Biochemist: The target is a DUF2325 domain-containing protein from Deferribacterales, possibly just one domain of it: MTVSIVGGLDRLEKDYINAGKTLGVKTKVILKKQTHIADILENSDAIVLLTSNIAHGVASKARNISKQKNVPLFQVHNCSVKSVGGTIEKCLKLFDSGECMGDCINCSQFAKNA

The starting binder is an antibody Fv: VH: QVQLQQSGDDLVKPGASVKLSCKASGYSFRSYAMDWIKQRPGQGLEWIGRIWPTDGDAYYNEIFKGKATLTVDISSSTAYIQLSSLSSEDSAVYFCARGMNAYMKKVYWGQGTSVTVSS VL: DIQMTQSPASLSASVGETVTITCRTSGDISNYLAWYQQKQGKSPQLLVYNANNLGDGVPSRFSGSGSVTQYTLKISSLQPEDFGNYYCQHFYYGPGTFGGGTKVEIK

In silico complex, binder last:
């Protein structure tokens, strides 16, 4: 399972990746606008959008890709490692059991792809 | 059914290299990491490393850096471990496993491959 | 690095007895711990994940408990098929080291 983390703090990037490793989740962290962001996000099993520290254009692109490619998306204001780790756990539960936590956008197709 | 079928046992000479395989079936190979575990005769388990089939990215237990190289072939749903510069300490059973994480309700193991490094 | 100390290294018990196996960690691993059973000549099998949840198909006589730096596997009403080796493993920031193992011998 691959989860893309969009936004967050530069100094926490390694900690976000480590939280994913605990859960057996491959994480990709997108802190800034970059080329090929669409390819990264549409090939993800889920997107975690950290809204408190993100460029507006990057946030809009992530939401559009989630909608267009039907990729589950979790919006999270708090970009702490604890908050991001808890959200990756929700992604894993959705992937394994199909439990939609209610704060997930476009979750209904995720459970069928396992 | 999820199955991990490992290659047959090997007898090899010191200083040589060996490449072991783990063929996966019954699930989406790209969707799950693959782990490798070493067990010397009468000894405990040692985690070697993990590889992500989606991009071939791997990371290792520090003590296996330079000894082990993990690769995958997506088209054949097969993971590989290559062991270099073999010595008697490399004589062990090597397992592949899927689902080694804090939340997986089941871990799927290969049957193991025994490597014997003869003097 | 998180260090794992598993005890005892071996134990002998009669069928029907209750035994416990302990893993201590050098730091808080937030319940990210699994227990495995390995019978001689076989692959390990998951017993417990996330410290206290039974794996699929695991008999209810197995239970996990503990928190922070001390974790316990309990086998109630020991059966002949429970003979073998037991290992703990942590997952704090990825797959971690295994405990040294516990050999359970049936008297």
């Amino acid at each position: 399972m691959t989860v893309s983390i969009v936004g967050g703090l530069d100094r926490l990037e390694k900690d976000y990746i480590n939280a994913g490793k605990t859960l057996g989740v491959k994480t990709k962290v997108i802190l800034k606008k970059q080329t090929h962001i669409a390819d990264i996000l549409e090939n993800s099993d889920a997107i975690v959008l950290l809204t408190s520290n993100i460029a507006h254009g990057v946030a809009s692109k992530a939401r559009n890709i989630s909608k267009q490619k039907n990729v589950p998306l979790f919006q999270v204001h708090n970009c702490s490692v604890k908050s991001v780790g808890g959200t990756i756990e929700k992604c894993l539960k959705l992937f394994d059991s199909g439990e939609c936590m209610g704060d997930c956008i476009n979750c209904s197709q995720f459970a069928k792809n396992a | 059914q999820v199955q991990l079928q490992q290659s047959g046992d090997d007898l090899v000479k010191p200083g040589a290299s060996v490449k072991l395989s783990c063929k996966a079936s019954g699930y989406s190979f790209r969707s799950y990491a693959m782990d490798w575990i070493k067990q010397r005769p009468g000894q405990g388990l040692e985690w070697i490393g993990r590889i992500w089939p989606t991009d071939g990215d791997a990371y290792y237990n520090e003590i296996f850096k330079g000894k082990a190289t993990l690769t995958v072939d997506i088209s054949s749903s097969t993971a590989y471990i290559q062991l270099s510069s073999l010595s008697s300490e490399d004589s062990a059973v090597y397992f592949c496993a899927r689902g080694m994480n804090a939340y997986m309700k089941k871990v799927y193991w290969g049957q193991g491959t025994s490597v014997t490094v003869s003097s | 690095d998180i260090q794992m100390t598993q005890s005892p290294a071996s134990l002998s018990a009669s069928v029907g007895e209750t035994v416990t196996i302990t893993c201590r960690t050098s730091g808080d691993i937030s319940n990210y711990l699994a227990w495995y059973q390995q019978k001689q000549g076989k692959s390990p099998q998951l017993l417990v994940y996330n410290a206290n949840n039974l794996g699929d198909g695991v008999p209810s006589r197995f239970s996990g408990s503990g928190s922070v730096t001390q974790y316990t596997l309990k086998i109630s009403s020991l059966q002949p098929e429970d003979f073998g080796n037991y290992y703990c493993q942590h997952f704090y920031y990825g797959p971690g080291t295994f405990g040294g193992g516990t050999k359970v011998e049936i008297k």

Where do they meet?

Structural biologist: Around the target's helical Lys21 to Leu23, the Gly24 loop and Lys26 on a strand, with Met1, Glu89 and Leu92 alongside. Structures and outcomes here are all computed predictions, not measurements. Numbering is sequential along each chain, and residues without a VH or VL label are the target's.

Biochemist: In the first trial, what do VH Ser31 to Tyr, Tyr59 to Phe and Tyr103 to Arg, with VL Tyr93 to Phe, do to affinity?

Structural biologist: They sharply lower predicted affinity. No reliable pose emerges. VH Tyr103 lay against Leu23 and Leu92 and hydrogen-bonded to Glu89. Arginine may suit those leucines poorly, but the mutations can't be separated.

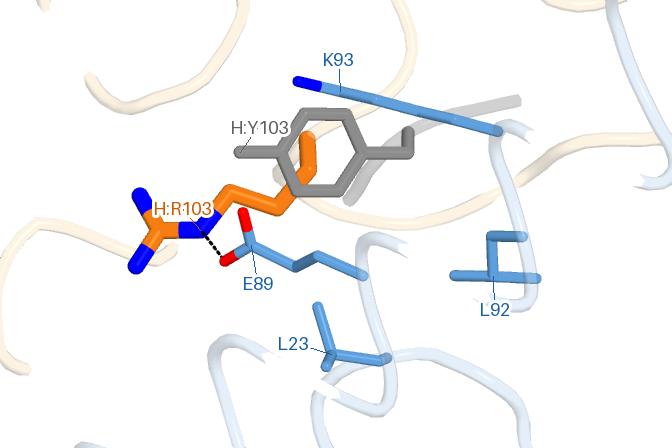
VH Tyr103 to Arg near Leu23, Glu89 and Leu92, with the old side chain gray, the new orange and target residues blue. Each close-up shows one of several predicted models, with close polar atoms joined by dashes; the text counts only contacts that most of the models share.

Biochemist: Would VH Thr54 to Val, Tyr59 to Val and Met104 to Arg, with VL Gly94 to Pro, hurt binding?

Structural biologist: Yes, they're predicted to hurt. The pose is uncertain. Only VH Tyr59 made substantial contact, against Lys21, and valine may be too short to replace it.

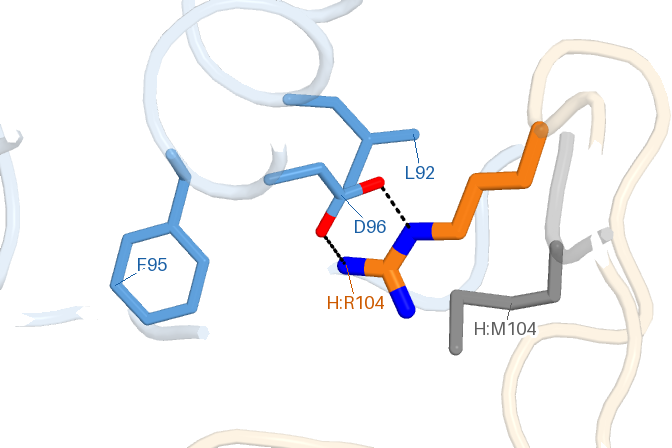
VH Met104 to Arg near Leu92, Phe95 and Asp96.

Biochemist: Are VL Phe91 to Tyr and Tyr93 to Gly gain-of-affinity mutations?

Structural biologist: Yes, predicted affinity improves, making this the running best. Both CDR-L3 positions keep their backbone hydrogen bonds to Thr22, while the ring contact with Asn18 goes. VH Tyr32 gains a bond to Asp96, and VH Ala102 loses one to Thr22. That ring seems dispensable, though either mutation could explain the gain.

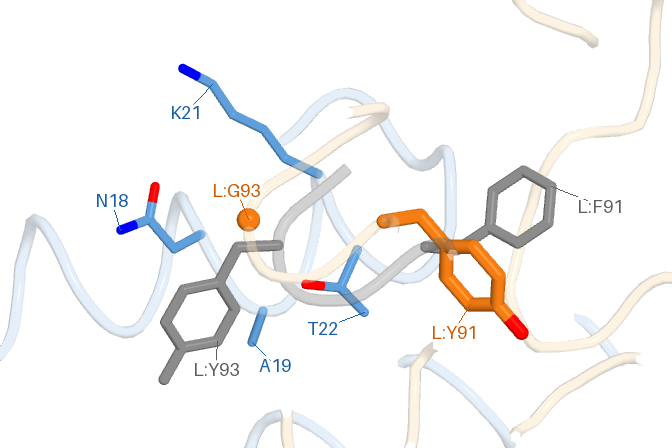
VL Phe91 to Tyr and Tyr93 to Gly near Asn18 and Thr22.

Biochemist: What does VH Asp55 to Tyr do?

Structural biologist: It lowers predicted affinity. This CDR-H2 aspartate formed a salt bridge with Lys26. Tyrosine spreads over Thr2, Lys26, Lys28 and Asn43, but extra surface apparently can't replace the negative charge.

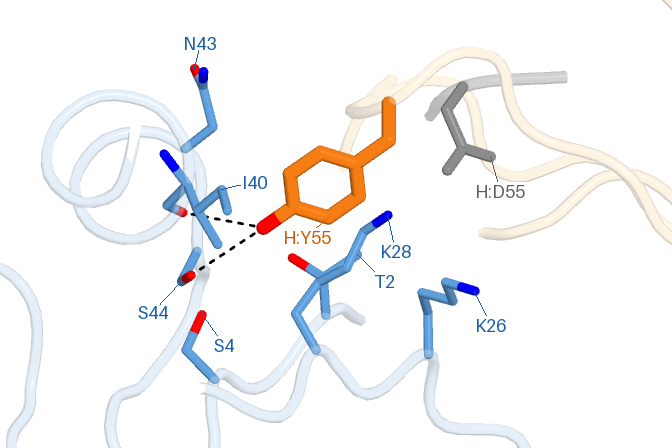
VH Asp55 to Tyr near Thr2, Lys26, Lys28 and Asn43.

Biochemist: Would VH Tyr32 to Asn, Trp52 to Glu and Asp57 to Gln, with VL Gly94 to Asn, hurt?

Structural biologist: Yes, binding is expected to weaken. VH Asn32 loses Phe95 and Asp96, VH Glu52 leaves Val25 for Met1, and VH Gln57 reduces a Lys26 salt bridge to a hydrogen bond. New contacts, including VL Asn94 against Lys21, seem not to compensate.

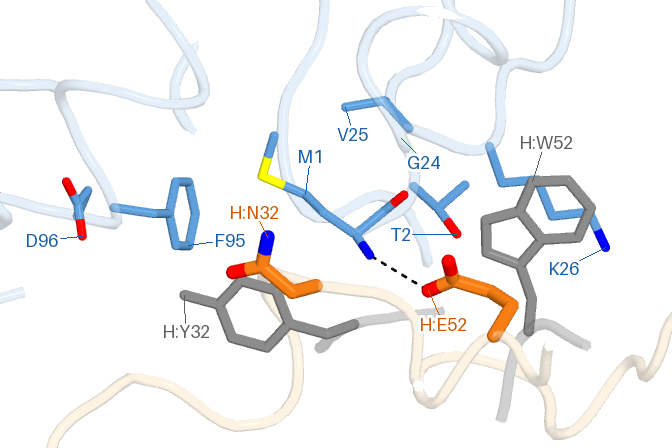
VH Trp52 to Glu and Tyr32 to Asn near Met1, Val25, Lys26 and Phe95.

Biochemist: Does VL Gly93 to Arg gain affinity?

Structural biologist: No, predicted affinity is essentially unchanged, so glycine stays. Arginine reaches Asn18, while the bonds from VH Tyr32 and VL Tyr91 disappear. The position's bond to Thr22 uses its backbone, which may explain the tolerance.

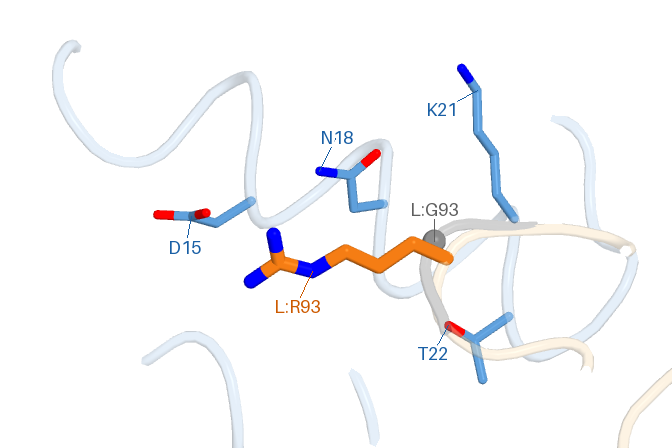
VL Gly93 to Arg near Asn18 and Thr22.

Biochemist: What do VH Arg50 to His and Asp57 to Tyr, with VL Gly93 to Val and Gly94 to Phe, do?

Structural biologist: Predicted affinity falls steeply. There's no dependable pose to interpret. Removing a charge partner of Lys26 could contribute, as could crowding beside Lys21 and Thr22.

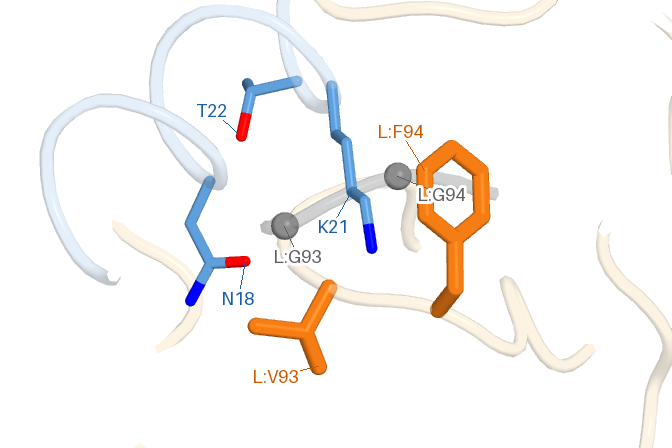
VL Gly93 to Val and Gly94 to Phe, laid onto the earlier pose near Asn18, Lys21 and Thr22.

Biochemist: Would VH Thr54 to Ser, Met100 to Trp, Asn101 to Leu and Ala102 to Gly hurt?

Structural biologist: No, they should help, and they all join the running best. In CDR-H3, VH Gly102 gains a backbone-to-backbone hydrogen bond with Leu23, perhaps through added flexibility. VH Leu101 only grazes Leu23 and Gly24, where asparagine packed, VH Ser54 still brushes Thr2, and VH Trp100 has no consistent contact in this model. No single mutation can take the credit.

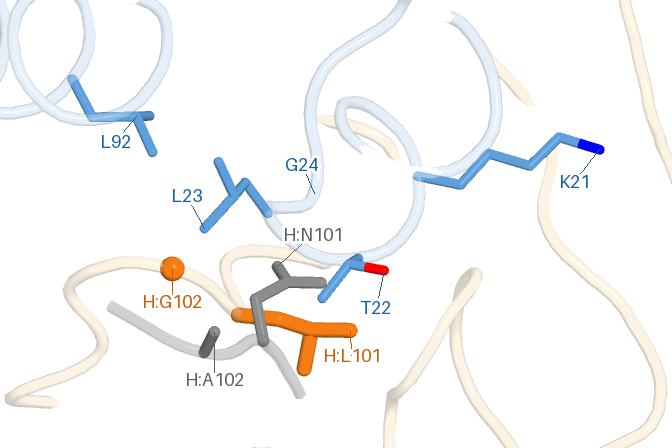
VH Asn101 to Leu and Ala102 to Gly near Leu23, Gly24 and Leu92.

Biochemist: Is VH Ala33 to Gly a gain-of-affinity mutation?

Structural biologist: Yes, predicted affinity improves, and it's carried forward. Neither residue steadily touches the target, so contacts don't explain it. Removing the methyl group might let neighboring loops settle differently.

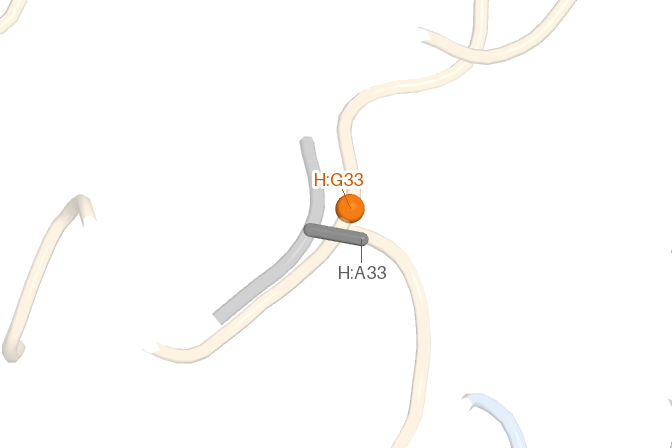
VH Ala33 to Gly, with no target residue close enough to draw.

Biochemist: What do VH Ser54 to Gly, Tyr59 to Arg and Gly102 to Thr, with VL Tyr32 to Gly, do?

Structural biologist: They greatly lower predicted affinity. The pose is unreliable, but the mutations remove rings that rested on Lys21 and Thr22, and put a branched residue where VH Gly102 bonded to Leu23. Any of these could matter.

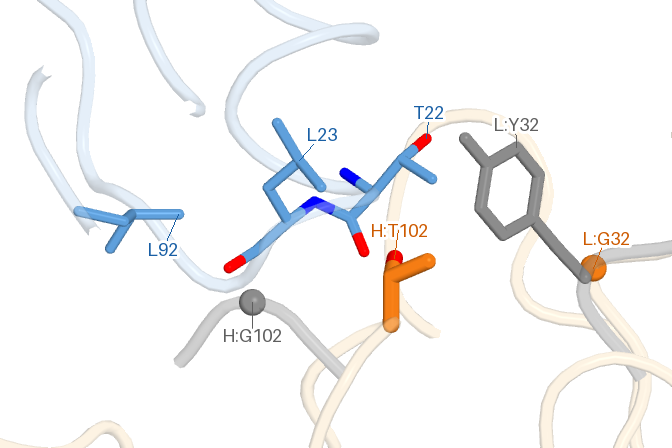
VH Gly102 to Thr and VL Tyr32 to Gly, laid onto the earlier pose near Thr22, Leu23 and Leu92.

Biochemist: Would VH Ser28 to Arg, Trp52 to Gly, Ser54 to Leu and Asp55 to Gln hurt?

Structural biologist: Yes, badly, by prediction. No trustworthy pose results. In the running best, VH Trp52 covers Gly24, Val25 and Lys26, while VH Asp55 pairs with both Lys26 and Lys28. Losing ring and charge together is a plausible cause.

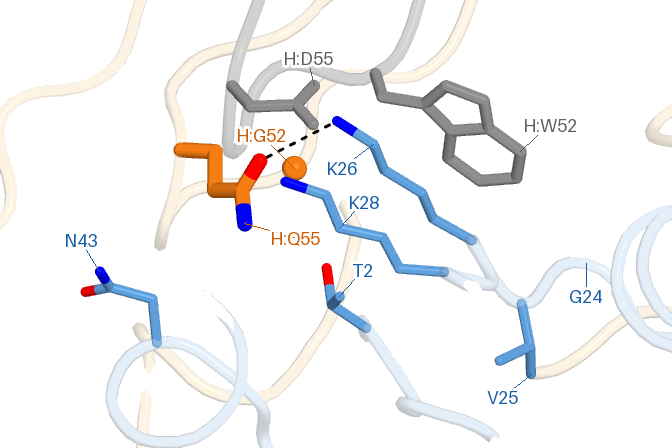
VH Asp55 to Gln and Trp52 to Gly near Gly24, Val25, Lys26 and Lys28.

Biochemist: Do VH Arg30 to Met and VL Gly94 to Ile gain affinity?

Structural biologist: No, predicted affinity drops sharply. The pose is uncertain, and the old contacts explain little: VH Arg30 only skimmed Met1, and VL Gly94 skimmed Asn18, Lys21 and Thr22. Isoleucine might distort a loop that relies on glycine.

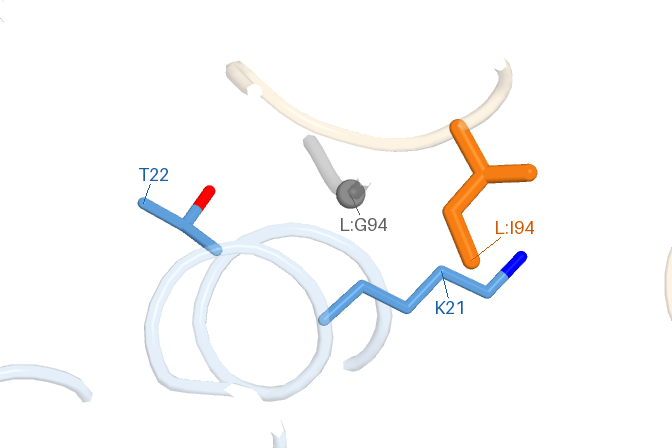
VL Gly94 to Ile, laid onto the earlier pose near Lys21 and Thr22.

Biochemist: What does VH Leu101 to Glu do?

Structural biologist: It lowers predicted affinity. In the running best, leucine now nestles against Met1 and Leu92. Glutamate bonds to Met1's backbone but leaves Leu92 and sits near the like-charged Asp96, while VH Trp100 loses contacts. This spot seems to prefer a hydrophobic side chain.

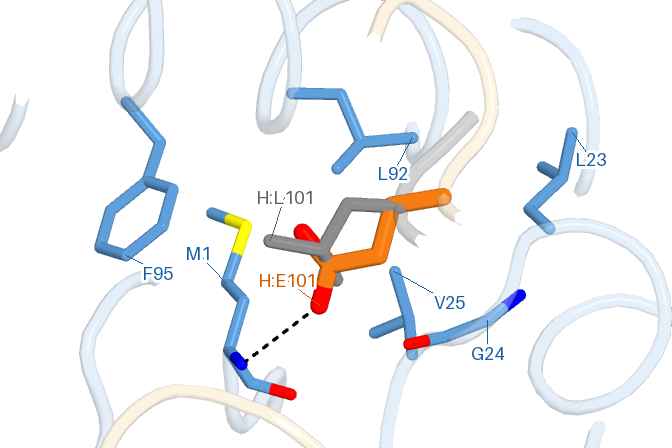
VH Leu101 to Glu near Met1, Gly24 and Leu92.

Biochemist: Would VH Ser31 to Gly with VL Gly94 to Asp hurt?

Structural biologist: Yes, they're predicted to hurt a great deal. VH Gly31 keeps the backbone bond to Met1, and VL Asp94 even gains a salt bridge to Lys21. But VH Trp100 loses Thr22 and Gly24, and VH Leu101 loses Met1, which may outweigh the new ion pair.

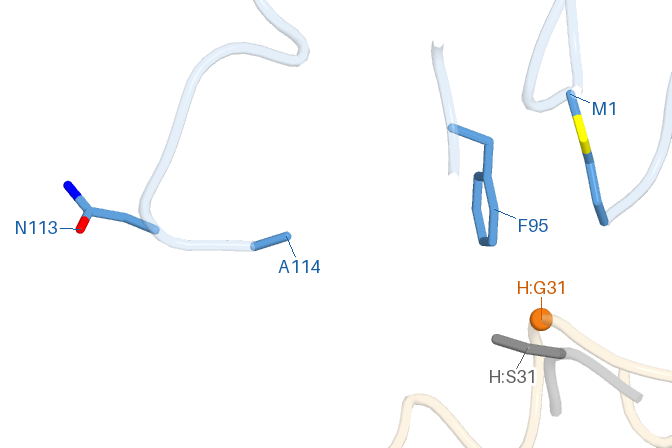
VH Ser31 to Gly near Met1, Phe95 and Ala114.

Biochemist: Are VH Ser28 to Asp and Asp57 to Tyr gain-of-affinity mutations?

Structural biologist: No, they reduce predicted affinity. VH Asp28 loses serine's contact with Ala114, and VH Tyr57 merely brushes Lys26 where aspartate formed a salt bridge. CDR-H3 also loses its hold on Met1, Thr22 and Leu92. The missing salt bridge is a likely contributor, but isn't isolated.

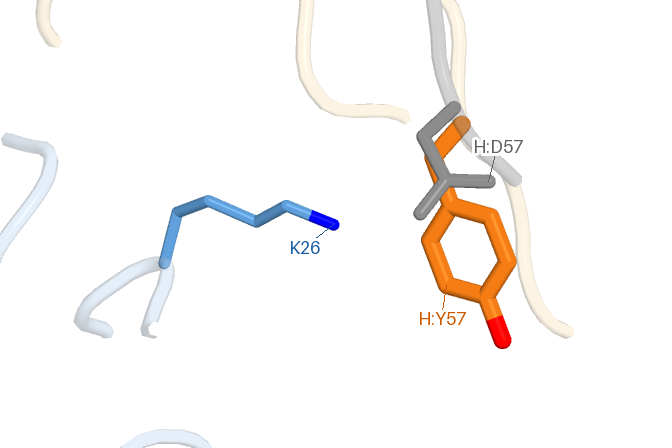
VH Asp57 to Tyr beside Lys26.

Biochemist: What does VH Trp100 to Gln do?

Structural biologist: It lowers predicted affinity. Though initially without steady contact, tryptophan in the running best bonds to Thr22's backbone and lies against Leu23 and Gly24. Glutamine makes only glancing contacts, and VH Leu101 and VH Gly102 lose their grip too, suggesting the ring braces the loop.

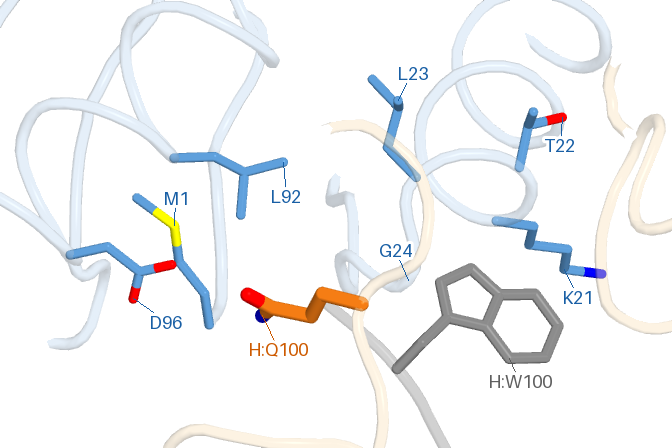
VH Trp100 to Gln near Thr22, Leu23 and Gly24.

Biochemist: Would VH Asp55 to Thr hurt?

Structural biologist: Yes, the predicted loss is large. The salt bridges to Lys26 and Lys28 give way to faint contact with Thr2 and Lys26, and VH Trp52 and VH Trp100 slip off Gly24. Small and bulky neutral replacements both lose here, which points to the charge.

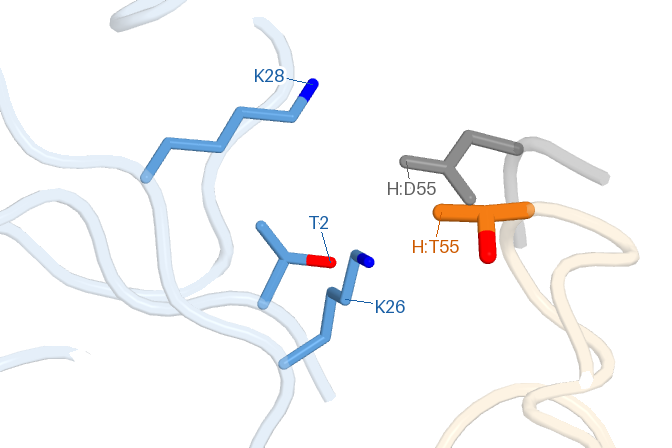
VH Asp55 to Thr near Thr2, Lys26 and Lys28.

Biochemist: Which design is best overall?

Structural biologist: The one from the ninth trial, carrying VH Gly33, Ser54, Trp100, Leu101 and Gly102, with VL Tyr91 and Gly93. Its interface is confidently modelled, and it's predicted to bind far better than the start: VH: QVQLQQSGDDLVKPGASVKLSCKASGYSFRSYGMDWIKQRPGQGLEWIGRIWPSDGDAYYNEIFKGKATLTVDISSSTAYIQLSSLSSEDSAVYFCARGWLGYMKKVYWGQGTSVTVSS VL: DIQMTQSPASLSASVGETVTITCRTSGDISNYLAWYQQKQGKSPQLLVYNANNLGDGVPSRFSGSGSVTQYTLKISSLQPEDFGNYYCQHYYGGPGTFGGGTKVEIK

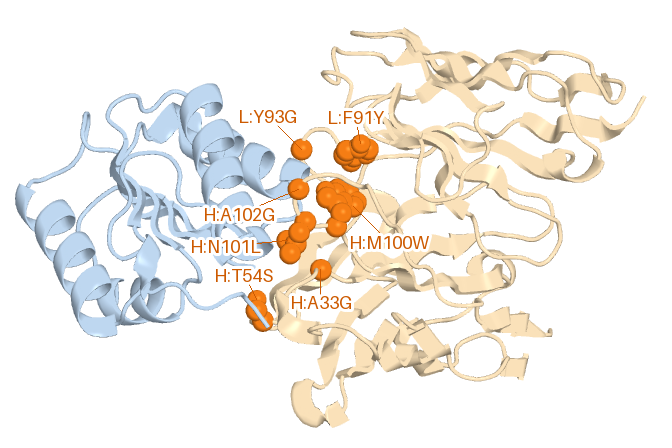
The final complex, with the target pale blue, the binder pale orange and side chains that differ from the start as orange spheres.

Biochemist: So what does this target want from a binder?

Structural biologist: The predictions favor acidic side chains facing Lys26 and Lys28, most clearly at VH Asp55 and probably at VH Asp57. They favor VH Trp100 over Leu23 and Gly24, hydrophobic VH Leu101 against Met1 and Leu92, and glycine at VH position 33. Backbone bonds from VH Ser31, VH Gly102 and VL Gly93 hold Met1, Leu23 and Thr22 respectively.

They argue against neutralizing VH Asp55, shrinking VH Trp100 to glutamine or placing an acid near Asp96. Keeping VL Gly94 and the rings of VH Trp52, VH Tyr59 and VL Tyr32 also looks prudent, though those were only changed alongside other mutations.